Q: The target is a Zn-dependent hydroxyacylglutathione hydrolase from Paenibacillus: MTAREMHAQEVAMKAIDREELFILDVRNPSDFEEWKIEGRNFQLLNIPYFDLIDGVEEILDQIPSELEVLVVCAKEGSSIMVADMLAEQGRSVAYLKGGMKAGANILYR

The starting binder is a nanobody, numbered sequentially along its chain: QVQLVESGGGLVQAGGSLRLSCAASGSIFDVDASGWYRQAPGKQRELVAAINDDDRLKYADSVKGRFTLSRDNAKNTVYLQMNSLKPEDTAVYYCNVIDDGSYWGQGTQVTVSS

Folding the sequences together gives this model.
């Protein structure tokens, strides 16, 4: 299975509509602390990509199986890799097109 | 856009050494990760070694102590020094760079004879 592409406009609409979304942010903690995607019903988890580069099996118990998971990174290379790993494990997964950098104009407060 | 050209693969006797090189067409200094994966026939591709933008290194358990990853940012090149090679190291080795996308080389065959 492969992850679907999600655009920042869709994420913003989900936040406005108070939809549930699980966000796995694979940026380094300092970037995550500086700013992050937020929504009333969003769940956020930050695990740096480099901790997941050899697989996601050890963190699967932190990833819901009943919500779509959006994987984000600064651009999109590492988020695609992690999203594909999670899709192999049976999760419903998307990655943020263009990453946090491309989405900042829409998503940053 | 990053293009990757691998070299240095070949046939080597068990216990021998090889040095793989991966030349990138653009800067690899600030990419999310660069390194090497390998795939043996009938198996899934696996991480061999990677380095991130903070110079953190990660090695597969099966290669720790035998393989050394290094990066020459001035030459935009990632190296994999492979020592004490074993038959189970036989695989196609792929250079990988992760940045605005995931970029892969064409692969270089490493064959370790017993």
């Amino acid at each position: 299975m492969t992850a679907r592409e999600m655009h920042a406009q869709e994420v913003a609409m989900k936040a406005i509509d108070r939809e549930e979304l699980f966000i796995l942010d694979v940026r380094n903690p300092s970037d995550f602390e500086e700013w992050k995607i937020e929504g009333r019903n969003f769940q956020l988890l930050n695990i740096p990509y480099f901790d997941l580069i050899d697989g996601v099996e050890e963190i699967l118990d932190q990833i819901p199986s009943e919500l779509e998971v959006l994987v984000v990174c600064a651009k999109e290379g590492s988020s695609i890799m992690v999203a594909d790993m999670l899709a192999e494990q049976g999760r419903s997964v998307a990655y943020l097109k263009g990453g946090m950098k491309a989405g900042a104009n829409i998503l940053y407060r | 856009q990053v293009q990757l050209v691998e070299s240095g693969g070949g046939l080597v006797q068990a216990g021998g050494s090889l040095r793989l090189s991966c030349a990138a067409s653009g800067s690899i200094f600030d990419v999310d990760a660069s390194g090497w994966y390998r795939q043996a026939p009938g198996k899934q591709r696996e991480l061999v070694a990677a380095i991130n933008d903070d110079d953190r290194l990660k090695y597969a358990d099966s290669v720790k102590g035998r393989f050394t990853l290094s990066r020459d940012n001035a030459k935009n090149t990632v190296y994999l020094q492979m020592n004490s090679l074993k038959p189970e190291d036989t695989a196609v080795y792929y250079c990988n760079v992760i940045d605005d996308g995931s970029y892969w080389g064409q692969g270089t065959q490493v064959t370790v004879s017993s």

A: All the structures and binding changes discussed here are computed predictions, not measurements.

Q: The first step swaps the binder's Asp99 to Thr, in CDR3. What happens to binding?

A: It likely stays put. Asp99 forms a salt bridge with target Lys75 and a backbone-to-backbone hydrogen bond with target Gly77. Neutral threonine gives up the bridge but keeps the hydrogen bond, which needs no particular side chain. The bridge therefore seems dispensable in this setting. The starting design remains the parent sequence.

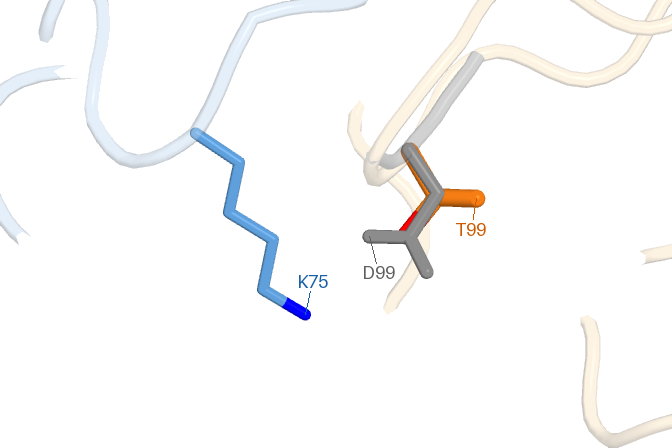
Binder Asp99 to Thr, with the old side chain in gray, the new one in orange and target Lys75 in blue. In every panel, a dashed line is a polar contact in that particular model; the text follows the consensus of the predictions, so the two can differ.

Q: Is a variant with Ala50 to Ile and Asn52 to Arg, both in CDR2, better, worse or the same?

A: Far worse, by prediction. Both original residues rest against target Phe50, and the variant cannot be placed reliably on the target, so its contacts are unknown. Larger side chains may crowd the aromatic ring, though neither swap can be blamed alone. Both are dropped.

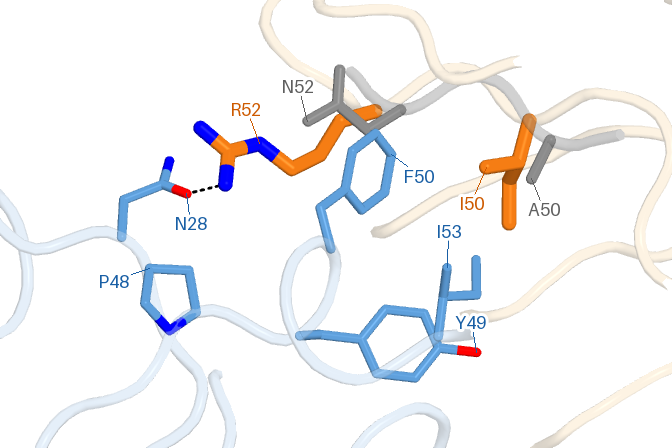
Binder Ala50 to Ile and Asn52 to Arg, with target residues including Tyr49, Phe50 and Ile53.

Q: Does swapping the binder's Asp54 to Asn, also in CDR2, tend to improve or spoil binding?

A: It is predicted to do neither. Either side chain only grazes target Asn28, so removing the charge at this peripheral position probably matters little. The parent sequence stays.

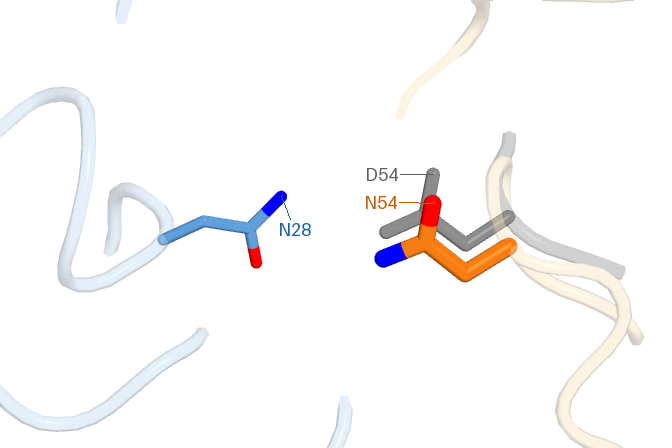
Binder Asp54 to Asn, beside target Asn28.

Q: With Arg56 to Tyr and Lys58 to Asn in CDR2, is the nanobody a poorer binder?

A: Yes, it is expected to be far poorer. In the parent sequence, both residues lie against target Phe50. Binder Arg56 forms a salt bridge with target Asp51, while binder Lys58 pairs with target Asp54, touches target Ile53 and hydrogen-bonds to the Phe50 backbone. The variant has no trustworthy modelled position. Removing two positive charges opposite two aspartates is a plausible cause, and neither swap is kept.

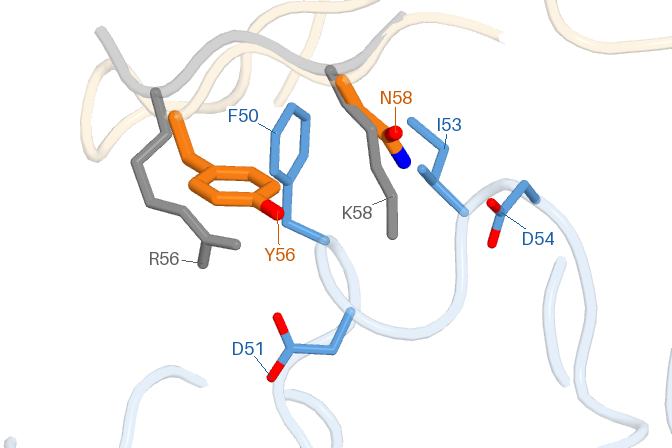
Binder Arg56 to Tyr and Lys58 to Asn, laid onto the earlier pose, with target Phe50, Asp51, Ile53 and Asp54.

Q: Can Ala33 to Ser in CDR1, together with Ser102 to Asn in CDR3, out-bind the parent sequence?

A: Yes, the prediction is that it can. Binder Ser33 touches target Phe50 as alanine did, and the longer Asn102 reaches target Ile80 as well as Met81. Elsewhere, binder Tyr37 gains a hydrogen bond to the backbone of target Ile53, while binder Asp32 loses one to target Ser78. Broader contact with the target's helices may explain the gain, but this step cannot divide the credit. Both swaps enter the parent sequence.

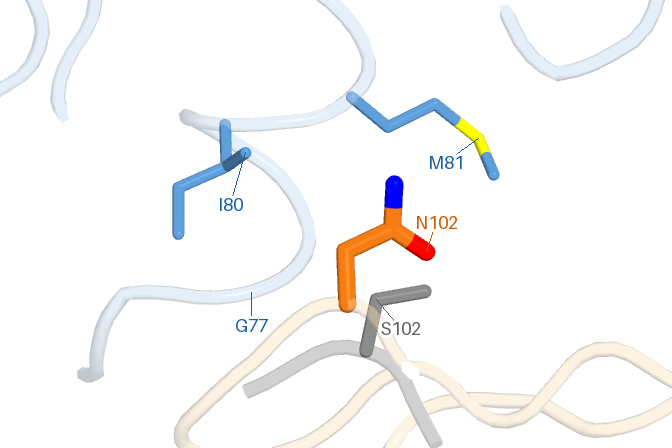
Binder Ser102 to Asn, with target Gly77, Ile80 and Met81.

Q: Would ordering Asn102 to Asp give me a better binder than I have now?

A: No, a worse one by prediction. Aspartate has nearly the same shape and still sits against target Ile80 and Met81, so the contacts do not explain the drop. A negative charge may be less comfortable than a neutral amide beside those hydrophobic side chains. Asn102 stays.

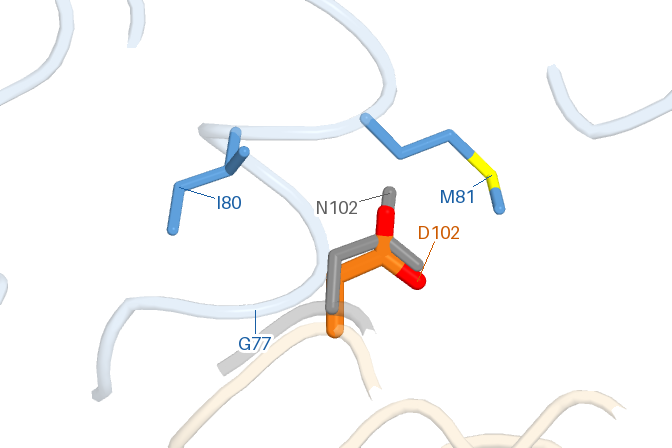
Binder Asn102 to Asp, with target Gly77, Ile80 and Met81.

Q: What happens to binding with Asp100 to Ala, in CDR3?

A: It is predicted to go down. In the current parent sequence, Asp100 only brushes target Lys75, Glu76 and Gly77. Alanine gains a backbone hydrogen bond with Gly77, but binder Asn102 loses its contact with target Ile80. Perhaps the loop settles differently, with a methyl group offering too little in return. The swap is discarded.

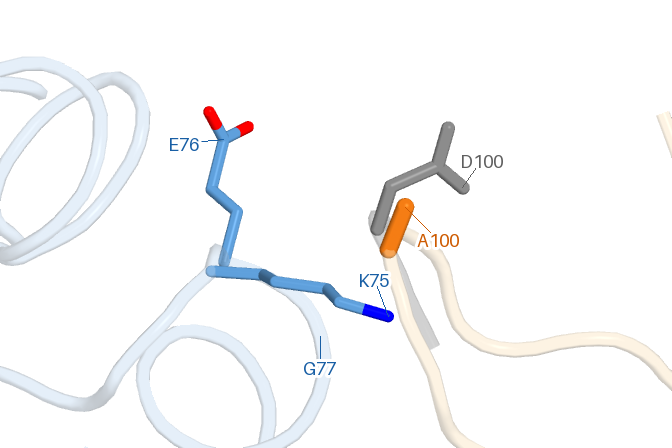
Binder Asp100 to Ala, with target Lys75, Glu76 and Gly77.

Q: Is Lys58 to Arg in CDR2, combined with Asp100 to Leu in CDR3, better, worse or the same?

A: Much worse, as computed. Arginine keeps lysine's contacts with target Phe50 and its salt bridge with target Asp54, and also touches target Ile53. Leucine leans on target Lys75, which aspartate hardly reached. These contacts do not account for the loss, and either swap could be responsible. The parent sequence is unchanged.

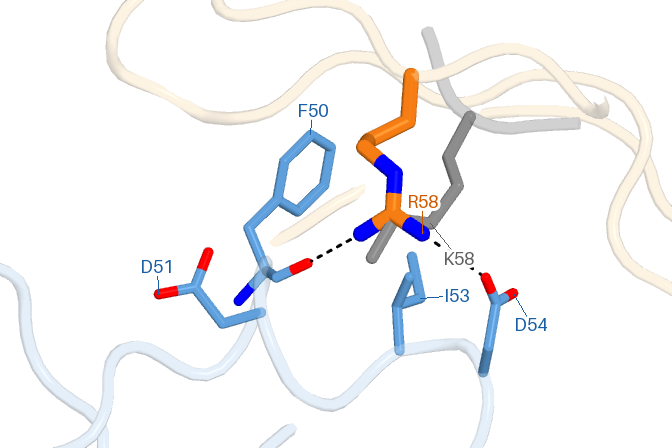
Binder Lys58 to Arg, with target Phe50, Asp51, Ile53 and Asp54.

Q: Does Arg56 to Trp, in CDR2, tend to improve or spoil binding?

A: It tends to spoil predicted binding. Both side chains lie against target Phe50, so that contact alone does not separate them. Arginine has no salt bridge in this parent sequence's model, but its flexibility and positive charge may still suit the area around target Asp51 better than a rigid, neutral ring. Arg56 stays.

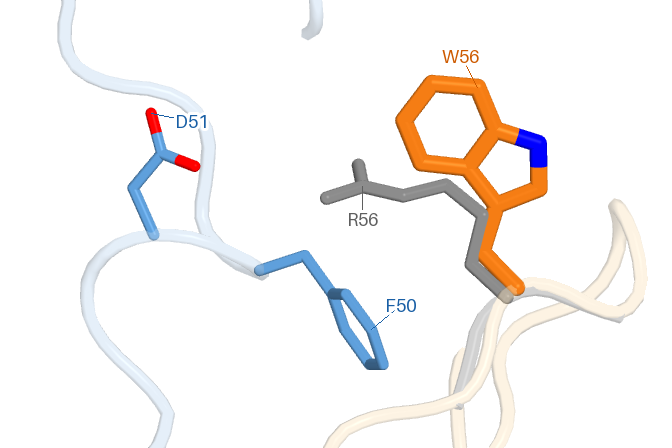
Binder Arg56 to Trp, with target Phe50 and Asp51.

Q: Is the CDR3 variant Asp100 to His a poorer binder than the parent sequence?

A: No, it is predicted to be a better one. Where aspartate skims the target loop, histidine settles against target Lys75. Its ring may offer a surface for the lysine's carbon chain while remaining polar, and it removes a negative charge near target Glu76. Losing the charge cannot be the whole story, since alanine does that too, and leucine makes the same Lys75 contact in a pair that fares badly. His100 is carried forward.

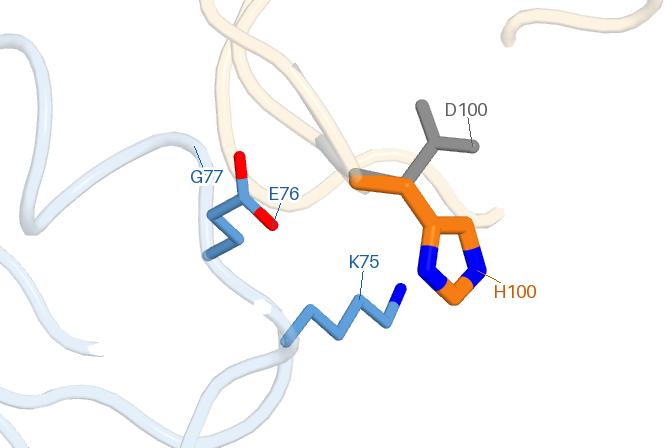
Binder Asp100 to His, with target Lys75, Glu76 and Gly77.

Q: Can Asp32 to Ile, in CDR1, out-bind this new parent sequence?

A: No, it falls far short in the prediction. Binder Asp32 now has a salt bridge with target Lys75 and a backbone hydrogen bond to target Tyr49, whereas isoleucine merely grazes target Tyr49 and Phe50. Binder Ile98 gains contact with Tyr49, but binder Ser33 loses it, and binder Asp99 loses its links to target Lys75 and Gly77. The aspartate appears to help seat both CDR1 and CDR3, and it stays.

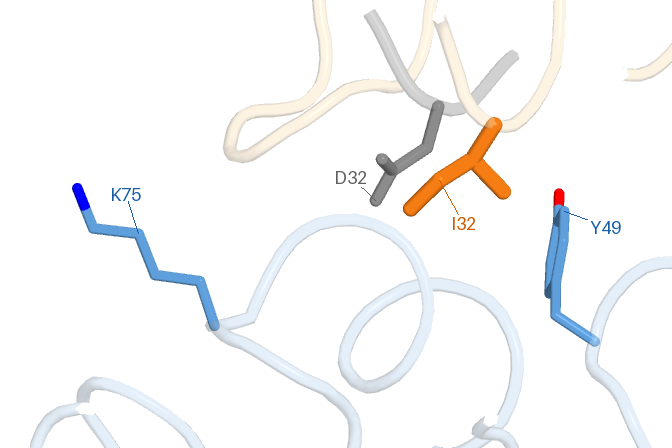
Binder Asp32 to Ile, with target Tyr49 and Lys75.

Q: Would ordering Ala50 to Trp, in CDR2, give me a better binder?

A: No, the expectation is a far worse one. Alanine touches only target Phe50, while tryptophan also reaches target Tyr49 and Ile53. However, binder Asp32 and Ser33 lose their contacts with Tyr49, and binder Asp99 loses its salt bridge with target Lys75. The bulky ring probably props the surfaces apart, gaining local contact at the expense of other loops. Ala50 is retained.

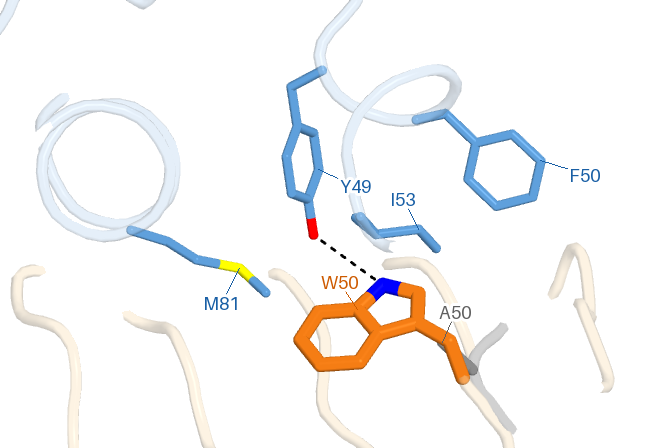
Binder Ala50 to Trp, with target Tyr49, Phe50, Ile53 and Met81.

Q: What happens with Ser33 to Ala, which restores the original CDR1 residue?

A: Predicted binding goes down. Serine now rests against target Tyr49, while alanine makes only glancing contact with target Tyr49, Phe50 and Ile53. This isolates one of the earlier paired swaps and suggests that serine helps in its own right, at least in this background, perhaps because its hydroxyl fills a small gap. Ser33 stays.

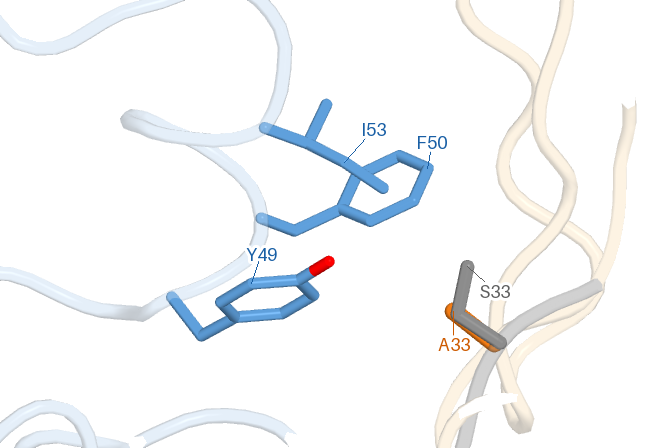
Binder Ser33 to Ala, with target Tyr49, Phe50 and Ile53.

Q: Is Asp32 to Gly in CDR1, with Gly101 to Asp in CDR3, better, worse or the same?

A: Far worse, as modelled. Binder Gly32 has no lasting contact, giving up aspartate's bonds to target Tyr49 and Lys75. Binder Asp101 lies against Lys75, where glycine only skimmed target Gly77 and Ile80. Other contacts shuffle: for example, binder Lys58 gains a hydrogen bond to the backbone of target Asp51, while binder Asp99 loses its Lys75 salt bridge. An acid at 101 seems no substitute for one at 32, though either swap could do the harm. Neither is kept.

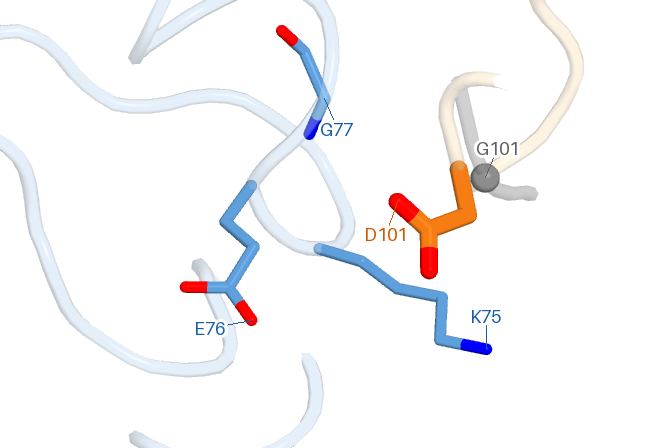
Binder Gly101 to Asp, with the old binder laid onto the new pose, beside target Lys75, Glu76 and Gly77.

Q: Does Asn96 to Lys, in CDR3, tend to improve or spoil binding?

A: It tends to improve computed binding. Both residues scarcely reach target Met81, so the effect looks indirect. Binder Asp99 gains packing against target Lys75, and binder His100 and Asn102 each gain a hydrogen bond to the backbone of target Gly77. Meanwhile, binder Tyr37 and Lys58 let go of target Ile53, and Asn102 leaves target Ile80. Lysine may shift CDR3 into a closer fit with the target backbone. It joins the parent sequence.

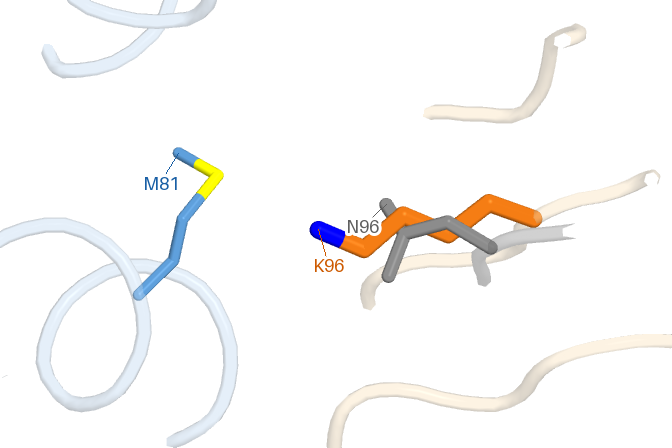
Binder Asn96 to Lys, with target Met81.

Q: Is a variant with Ile28 to Leu in CDR1 and Asp53 to Ser in CDR2 a poorer binder?

A: No, it is predicted to be about equivalent. Neither binder position holds a stable contact with the target before or after, which probably explains why so little changes. The swaps are not carried forward.

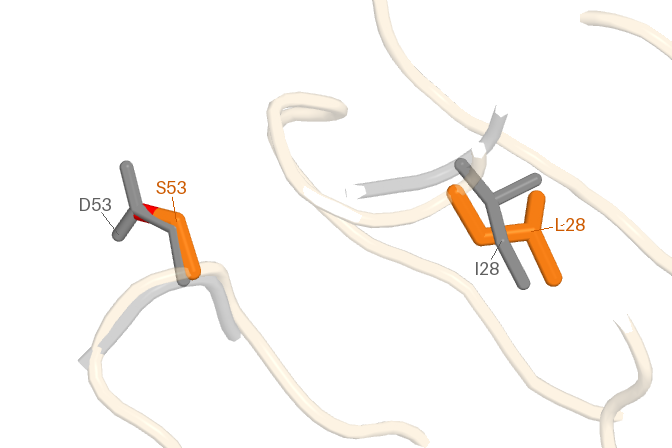
Binder Ile28 to Leu and Asp53 to Ser, with no target residue close enough to be drawn.

Q: Which design comes out best overall?

A: The one carrying Ala33 to Ser, Asn96 to Lys, Asp100 to His and Ser102 to Asn. It is predicted to bind far better than the start, with a confidently modelled interface.

Its sequence is: QVQLVESGGGLVQAGGSLRLSCAASGSIFDVDSSGWYRQAPGKQRELVAAINDDDRLKYADSVKGRFTLSRDNAKNTVYLQMNSLKPEDTAVYYCKVIDHGNYWGQGTQVTVSS

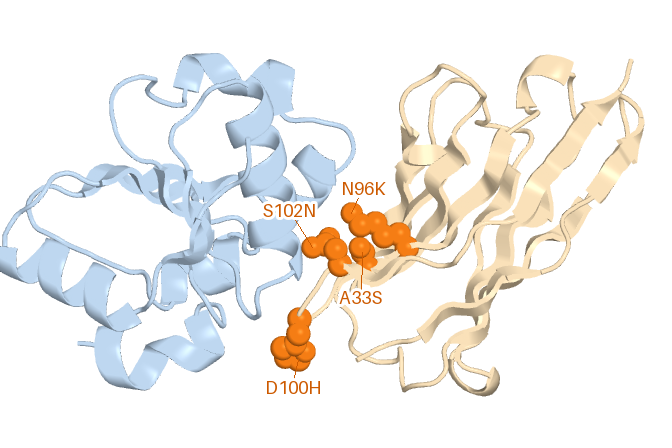
The whole final complex, with the target in pale blue, the binder in pale orange and the side chains that differ from the start as orange spheres.

Q: What does this target want from a binder?

A: The predictions favor holding two patches. Around target Phe50, they favor compact binder residues, Ala50 and Asn52, with Ser33 against target Tyr49. The binder's long, positive Arg56 and Lys58 lie against Phe50 and pair with target Asp51 and Asp54.

From target Lys75 to Met81, they favor an acidic binder Asp32 facing Lys75, a polar ring at binder position 100 and a neutral amide at 102. Binder Ile98, never varied, supplies hydrophobic contact with Met81, while binder residues 99, 100 and 102 hydrogen-bond to the backbone of target Gly77, apparently helped by binder Lys96. The charge at 99 seems optional, at least in the starting design.

The predictions argue against bulk at binder position 50, tryptophan at 56, removing both positive charges at 56 and 58, alanine at 100, an acid at 102 and giving up the acid at 32.